# Editing a nanobody against a YlxP-like protein

The target, a YlxP-like protein from Listeria kieliensis: MIIRAVAAEWIIHDAMNLKEKRSVLKRVLTRTRQKYNVSIAETAFKEKWQRTEVSFAVVSDTRVQCEKETEQVLSFLDSFPEWERIKTEADWV

The starting nanobody: QVQLQESGGGLVQPGGSLRLSCAASGRTSNTITGSWFRQAPGKEREFVATARVATGRTFYADSVQGRFTVSRDNAKNTVYLQMNSLKPEDTAVYYCAIKVLQPGGFAPDYWGQGTQVTVSS

Here is the predicted structure of the unmutated complex.
């Protein structure tokens, strides 16, 4: 059993209040869960309008497959127009 | 559908300046951001700066705040990075990326090939 945990920080360029930020996050997290078999959540900056940390975990039988699936999830997250990834940290669990 | 070409890299002394350019061609009419990333040898690619096309808002990594300026010429579909007060730590391959809005509400990134910046005495 191999697990890779990823924490990524994002800027939500145009959010002008928490309601707008949370709407973006709800859509992003929902669509990611629908497409990928990952555990994913906001893990920091919950009270900031234009900043968030979203973390996810990938499980597989090899390190190579975990890295591949991690990049697929990050690429999908990067495809949302409302935000830009500014920091990424990944570890083996 | 979208092609990016970076230019303006090179060798410069500490404290010097460089201006990077990223020319975009192809289907660029719905570009929503222009961004710069960099990758030093043996390190992960890291975010440097971004500019939002519609609002002009910019955001910078802490390590470059106050030294670098990102800007865009919409008529030329070109993104710029003005780099001042360069440090050896800024040595990296610099990549341009743009997000282009697609039908369905996604905006995938398109990447350039990179331009080398070397800061050394």
């Amino acid at each position: 059993m191999i697990i890779r945990a990823v924490a990524a920080e994002w800027i939500i360029h145009d959010a002008m209040n928490l309601k707008e930020k949370r709407s973006v996050l709800k859509r992003v997290l929902t669509r990611t869960r629908q497409k990928y078999n990952v555990s994913i959540a906001e893990t920091a900056f919950k009270e900031k309008w234009q900043r968030t940390e979203v973390s996810f975990a990938v499980v597989s039988d090899t390190r190579v497959q975990c890295e591949k699936e991690t990049e697929q999830v990050l690429s999908f997250l990067d495809s949302f127009p409302e935000w830009e990834r500014i920091k990424t940290e990944a570890d083996w669990v | 559908q979208v092609q990016l070409q970076e230019s303006g890299g090179g060798l410069v002394q500490p404290g010097g300046s460089l201006r990077l350019s990223c020319a975009a061609s192809g289907r660029t009419s719905n570009t929503i951001t222009g961004s710069w990333f960099r990758q030093a040898p043996g390190k992960e690619r890291e975010f440097v700066a971004t500019a939002r096309v519609a609002t002009g808002r910019t955001f910078y990594a802490d390590s470059v705040q106050g030294r670098f300026t990102v800007s865009r010429d919409n008529a030329k579909n070109t993104v710029y990075l003005q780099m001042n007060s360069l440090k050896p730590e800024d040595t990296a391959v610099y990549y341009c990326a743009i997000k282009v809005l697609q039908p369905g509400g996604f905006a995938p990134d398109y990447w350039g090939q990179g331009t080398q910046v070397t800061v050394s005495s």

The site on the target took in helical R31, F76, D78 and S79, strand residues I11 and W83 to I86, and loop residues H13, D14, M16, Q50 and F80 to E82. The nanobody's CDR2 lay against the region around target H13, while CDR3 covered the stretch around S79 and P81.

All structures and binding outcomes here came from prediction, not measurement. Each mutant was built on and compared with the baseline, the best design up to then. Numbering is sequential along each chain rather than by an antibody scheme, and edited positions always belong to the nanobody.

## 1. Position 52

R to V at position 52, in CDR2, was predicted to be neutral. Valine still packed on target H13 but gave up hydrogen bonds to H13 and the P81 backbone, and a salt bridge to D14. New packing by nanobody T33, F47 and F59 may have compensated. The baseline stayed.

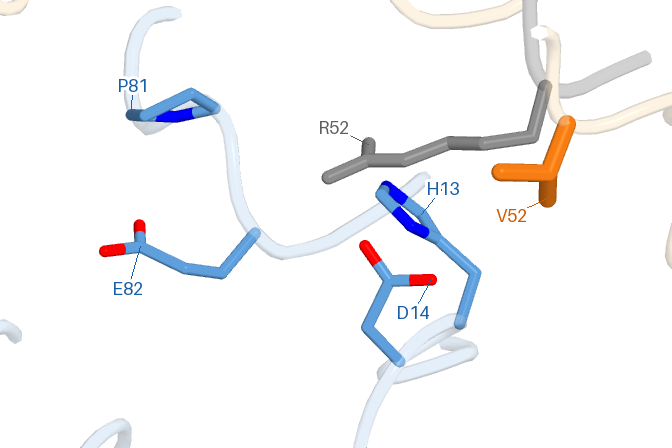
R to V at position 52 near target H13, D14 and P81, with the old side chain gray, the new one orange and target residues blue. Here and below, any dashes link polar atoms that lie close in one sampled model; the text counts only contacts that most of the models share.

## 2. Position 32

I to F at position 32, in CDR1, ranked far lower. Isoleucine had rested on target P81, whereas the mutant could not be placed reliably. A rigid ring may have been hard to fit there.

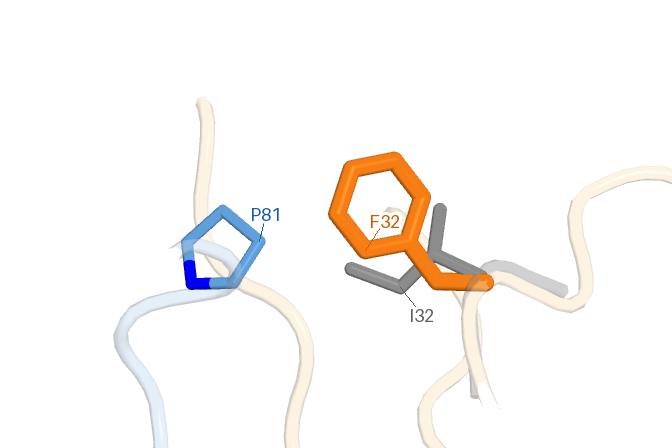
I to F at position 32 beside target P81.

## 3. Positions 50, 52, 105 and 106

Combining T to D at position 50, R to K at 52, G to S at 105 and F to H at 106 gave a large predicted loss, with no dependable binding geometry. The edits put an acid near target E84 and replaced a phenylalanine that had packed on R31, F76, S79 and F80, but their effects could not be separated.

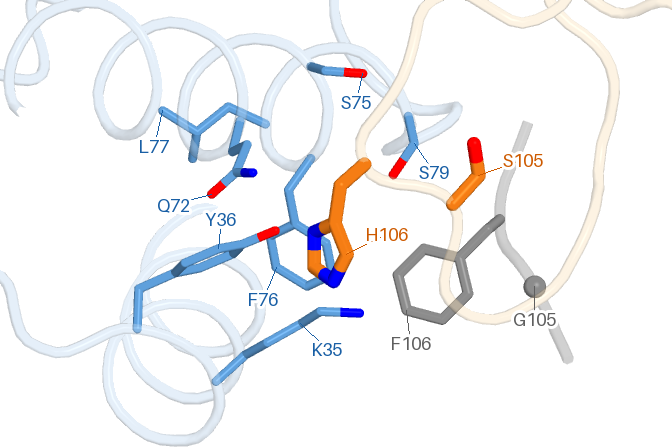
F to H at position 106 and G to S at 105, laid onto the earlier pose near target F76 and S79.

## 4. Position 106

F to P at position 106, in CDR3, was expected to give a weaker binder. Proline only grazed target S79, abandoning R31, F76 and F80. It was probably too short to cover this patch, and extra packing elsewhere did not make up the difference.

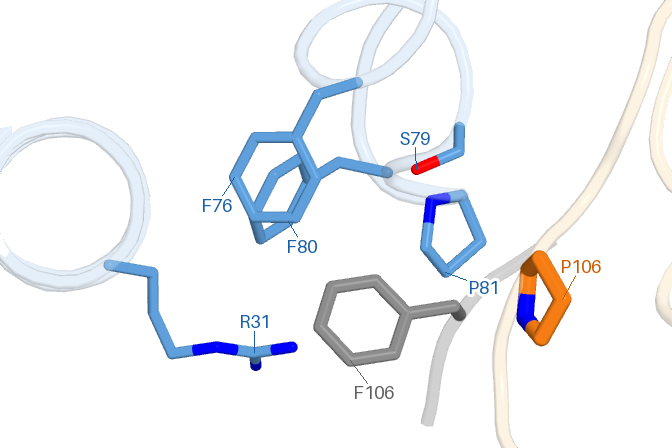
F to P at position 106 with target R31, F76, S79 and F80.

## 5. Position 32

I to K at position 32 left the ranking essentially unchanged, and the baseline stood. Lysine merely brushed target P81, and at target H13 nanobody T33 gained packing while R52 lost a hydrogen bond. Close packing from position 32 seemed dispensable, and a flexible chain may have escaped clashes that phenylalanine could not.

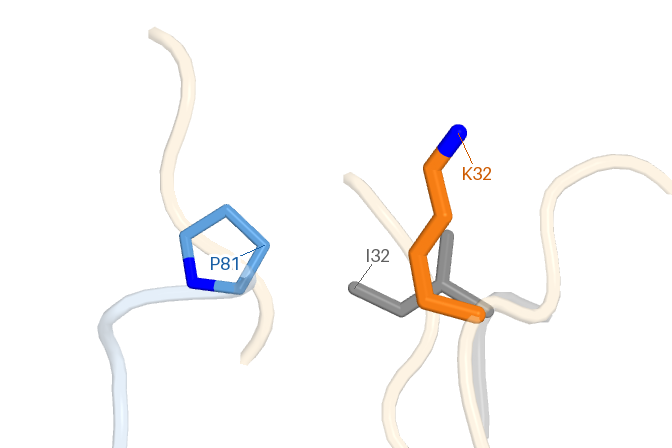
I to K at position 32 beside target P81.

## 6. Position 50

T to K at position 50, in CDR2, was predicted to be strongly deleterious. Threonine had sat lightly against target H13 and E84, and the mutant found no convincing placement. Despite the nearby acid, there may have been too little room for lysine.

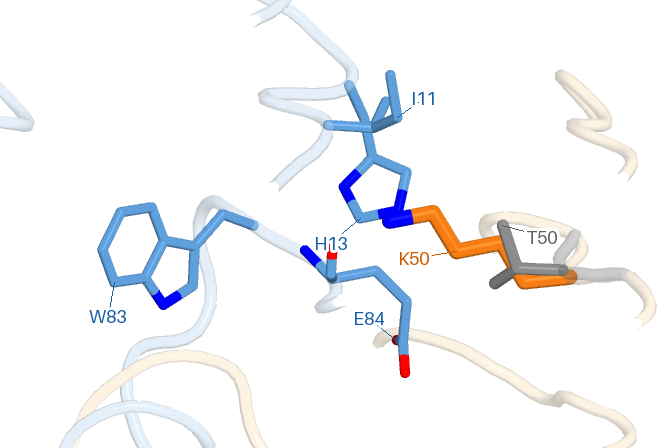
T to K at position 50, laid onto the earlier pose near target H13 and E84.

## 7. Position 106

F to Y at position 106 ranked higher and became the baseline. The ring still packed on target F76, S79 and F80, and the contact with R31 became a hydrogen bond. The added hydroxyl probably suited this polar rim of an aromatic patch, though nanobody R52 lost its hydrogen bond to target H13.

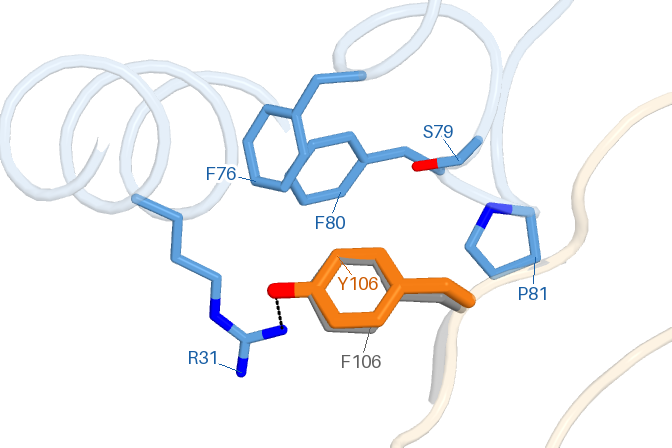
F to Y at position 106 with target R31, F76, S79 and F80.

## 8. Position 106

A large predicted loss followed Y to D at position 106. Aspartate retained only the packing on target S79, losing F76, F80 and the hydrogen bond to R31. A short, charged side chain was presumably a poor cover for the target's two phenylalanines.

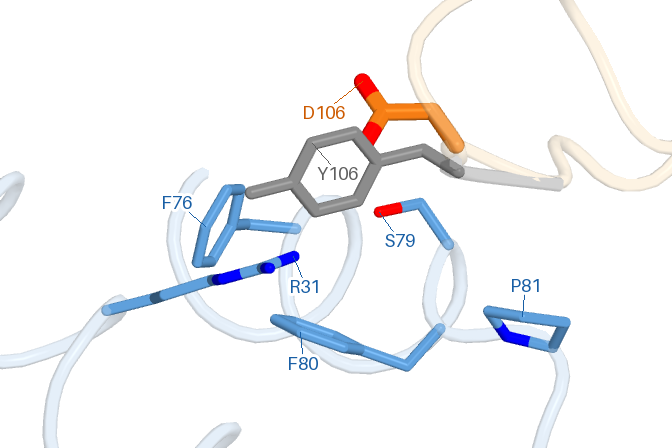
Y to D at position 106 with target R31, F76, S79 and F80.

## 9. Position 52

With R to L at position 52, the mutant was expected to be a weaker binder. Leucine packed on target H13 but lost the D14 salt bridge and the bond to the P81 backbone. Valine had shed these without penalty on the earlier baseline, so those losses alone did not explain the result.

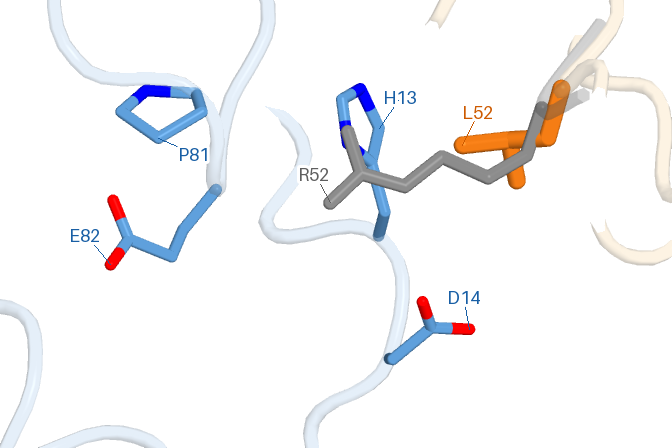
R to L at position 52 near target H13, D14 and P81.

## 10. Positions 52, 57, 59 and 99

R to S at position 52, R to K at 57, F to W at 59 and K to Y at 99 together ranked much lower, with no trustworthy pose. The original residues had supplied salt bridges to target D14, packing on I11 and I86, and backbone hydrogen bonds at H13, D78 and P81. No single edit could be blamed.

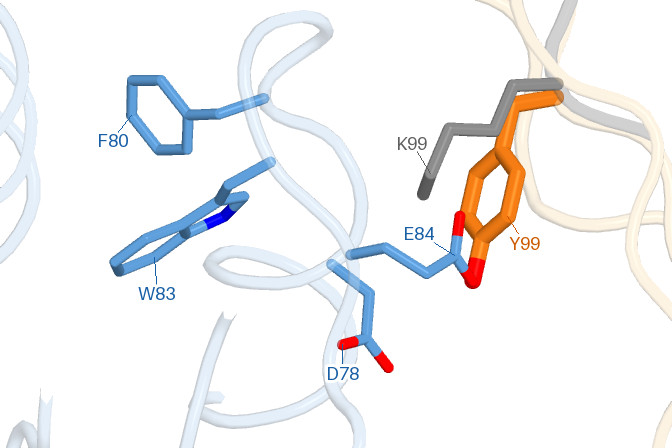
K to Y at position 99, laid onto the earlier pose near target D78, F80, W83 and E84.

## 11. Positions 50, 52, 101 and 105

T to A at position 50, R to Y at 52, L to I at 101 and G to R at 105 were jointly predicted to be highly deleterious. The old residues had lain around target H13, D14 and P81. The mutant's position was too uncertain to show which replacement mattered.

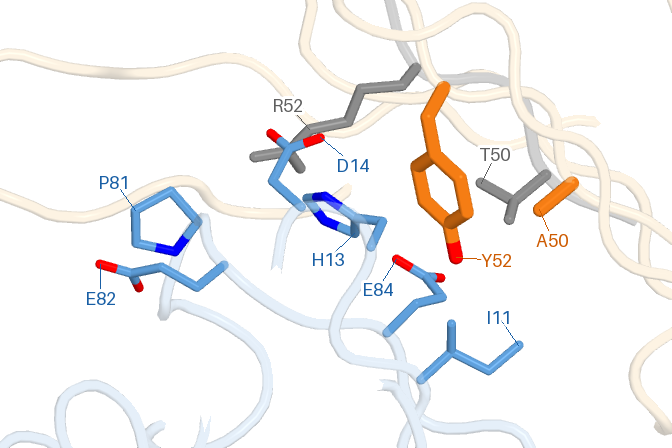
R to Y at position 52 and T to A at 50 near target H13, D14, P81 and E84.

## 12. Position 55

T to I at position 55, in CDR2, was expected to give a much weaker binder. Both residues made only glancing contact with target D14, so the contacts left this drop unexplained.

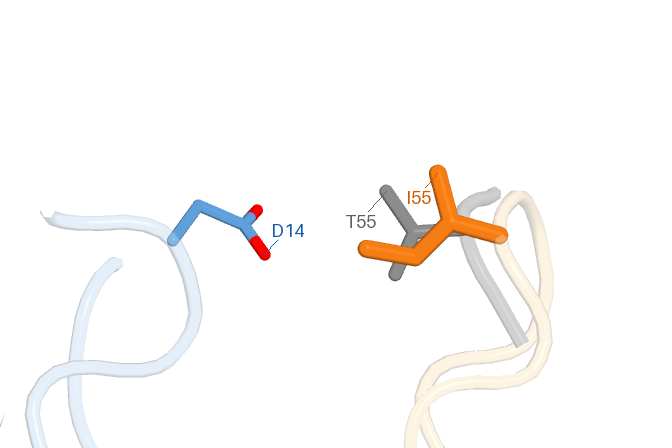
T to I at position 55 beside target D14.

## 13. Position 109

D to Y at position 109, in CDR3, brought a predicted gain and was carried forward. Aspartate had sat close to two target acids, D78 and E84; tyrosine packed on both and hydrogen-bonded to E84. Nanobody K99, already bonded to the target backbone at D78, now also reached it at F80 and W83. Relief of charge repulsion and the new contacts probably both helped.

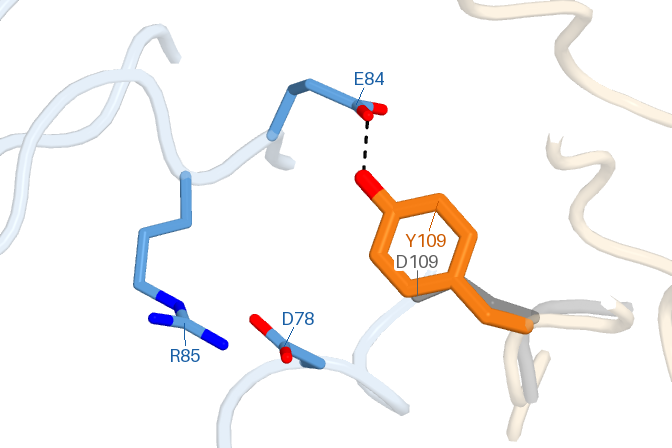
D to Y at position 109 with target D78, E84 and R85.

## 14. Position 35

S to R at position 35, in CDR1, ranked lower. Arginine replaced serine's hydrogen bond to target E84 with a salt bridge and bonded to the R85 backbone. Nanobody T33 and K99 gained contact with E84 while T50 lost it. The richer contacts did not account for the decline, though crowding was possible.

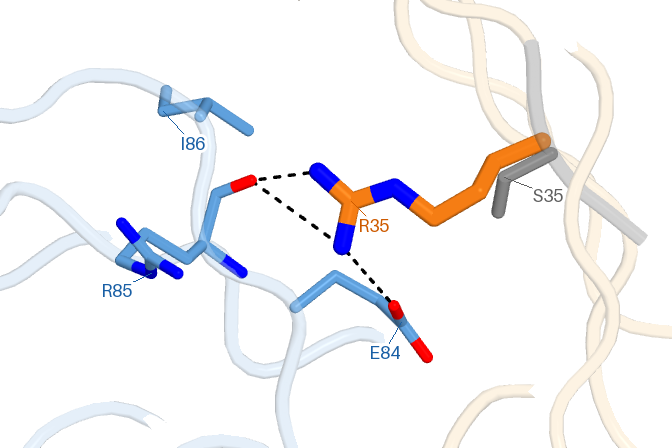
S to R at position 35 with target E84, R85 and I86.

## 15. Position 106

Y to R at position 106 made no appreciable predicted difference, so tyrosine stayed. Arginine lost target R31 and F80 but packed on F76 and hydrogen-bonded to S79. Set beside proline and aspartate, this suggested that reaching F76 mattered more than having a ring.

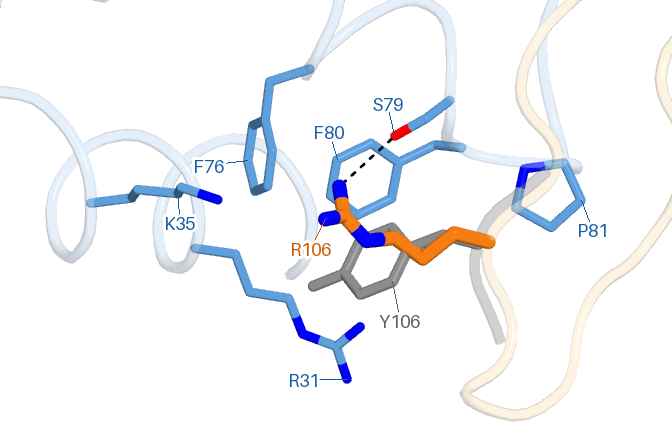
Y to R at position 106 with target R31, F76, S79 and F80.

## 16. Position 107

For A to Y at position 107, in CDR3, the predicted loss was large. The backbone hydrogen bond with target S79 and packing on P81 survived, but nanobody L101 lost target P81, and Y106 lost R31 and F76. The added bulk apparently displaced its neighbours.

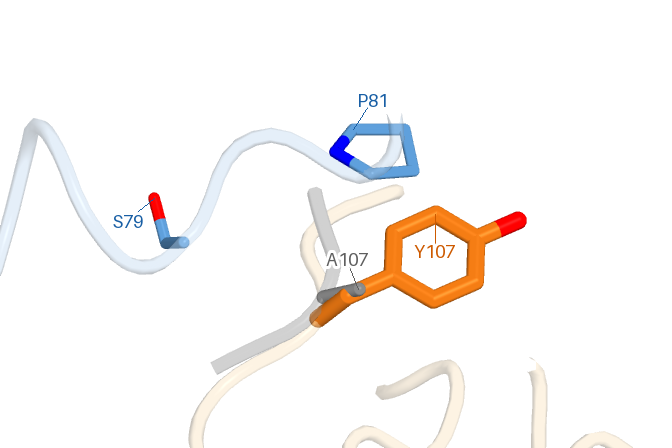
A to Y at position 107 with target S79 and P81.

## 17. Positions 57, 59, 99 and 101

The mutant with R to S at position 57, F to L at 59, K to R at 99 and L to V at 101 ranked lower. R99 kept lysine's backbone bonds and added a salt bridge to target E84, and L59 still packed on I11 and I86. However, S57 let go of target H13 and Q50, V101 left P81, and nanobody S35 lost its bond to E84. These losses may collectively have outweighed the gains.

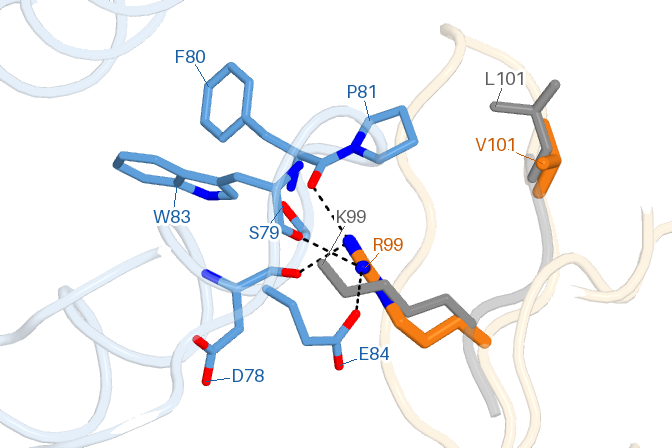
K to R at position 99 and L to V at 101 near target D78, F80, P81, W83 and E84.

## 18. Positions 32, 33, 103 and 108

I to L at position 32, T to Y at 33, P to E at 103 and P to K at 108 were together predicted to be beneficial, and all were kept. Where threonine had skimmed target H13 and E84, Y33 packed on both and on P81, bonding to the P81 backbone as nanobody R52 stopped doing so. L32 stayed on P81, while E103 and K108 made no lasting contact. Y33 was the likeliest contributor, but it was never tested alone.

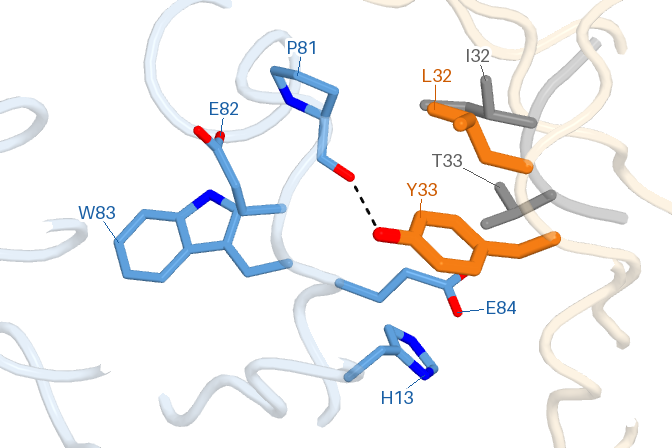
T to Y at position 33 and I to L at 32 with target H13, P81 and E84.

## The resulting design

The best design combined the edits of mutants 7, 13 and 18. It ranked far higher than the start, with a confidently predicted interface.

Its sequence: QVQLQESGGGLVQPGGSLRLSCAASGRTSNTLYGSWFRQAPGKEREFVATARVATGRTFYADSVQGRFTVSRDNAKNTVYLQMNSLKPEDTAVYYCAIKVLQEGGYAKYYWGQGTQVTVSS

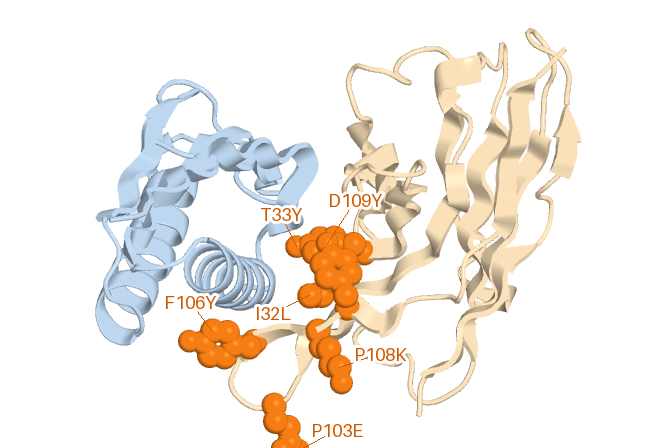
The final complex, with the target pale blue, the nanobody pale orange and side chains differing from the start as orange spheres.

## What this target wants

The predictions favored a large side chain at nanobody position 106 that reached target F76 and offered a hydrogen bond, with tyrosine and arginine ranking alike. At 109 they favored tyrosine over an acid beside target D78 and E84. Tyrosine at 33, spanning target H13, P81 and E84, belonged to the best design, though its own contribution was uncertain.

Around these, nanobody K99 and A107 held the target backbone, L32 and L101 covered P81, F47 and F59 supplied hydrophobic packing on the strands, and R52 and R57 engaged the H13 and D14 loop. Small polar residues at 35 and 50 bonded to target E84.

The predictions disfavored long basic residues at 35 and 50, phenylalanine at 32, tyrosine at 107, leucine at 52, isoleucine at 55, and proline or aspartate at 106. An added salt bridge did not ensure a predicted gain, and fitting the available space appeared to matter as much as matching charge.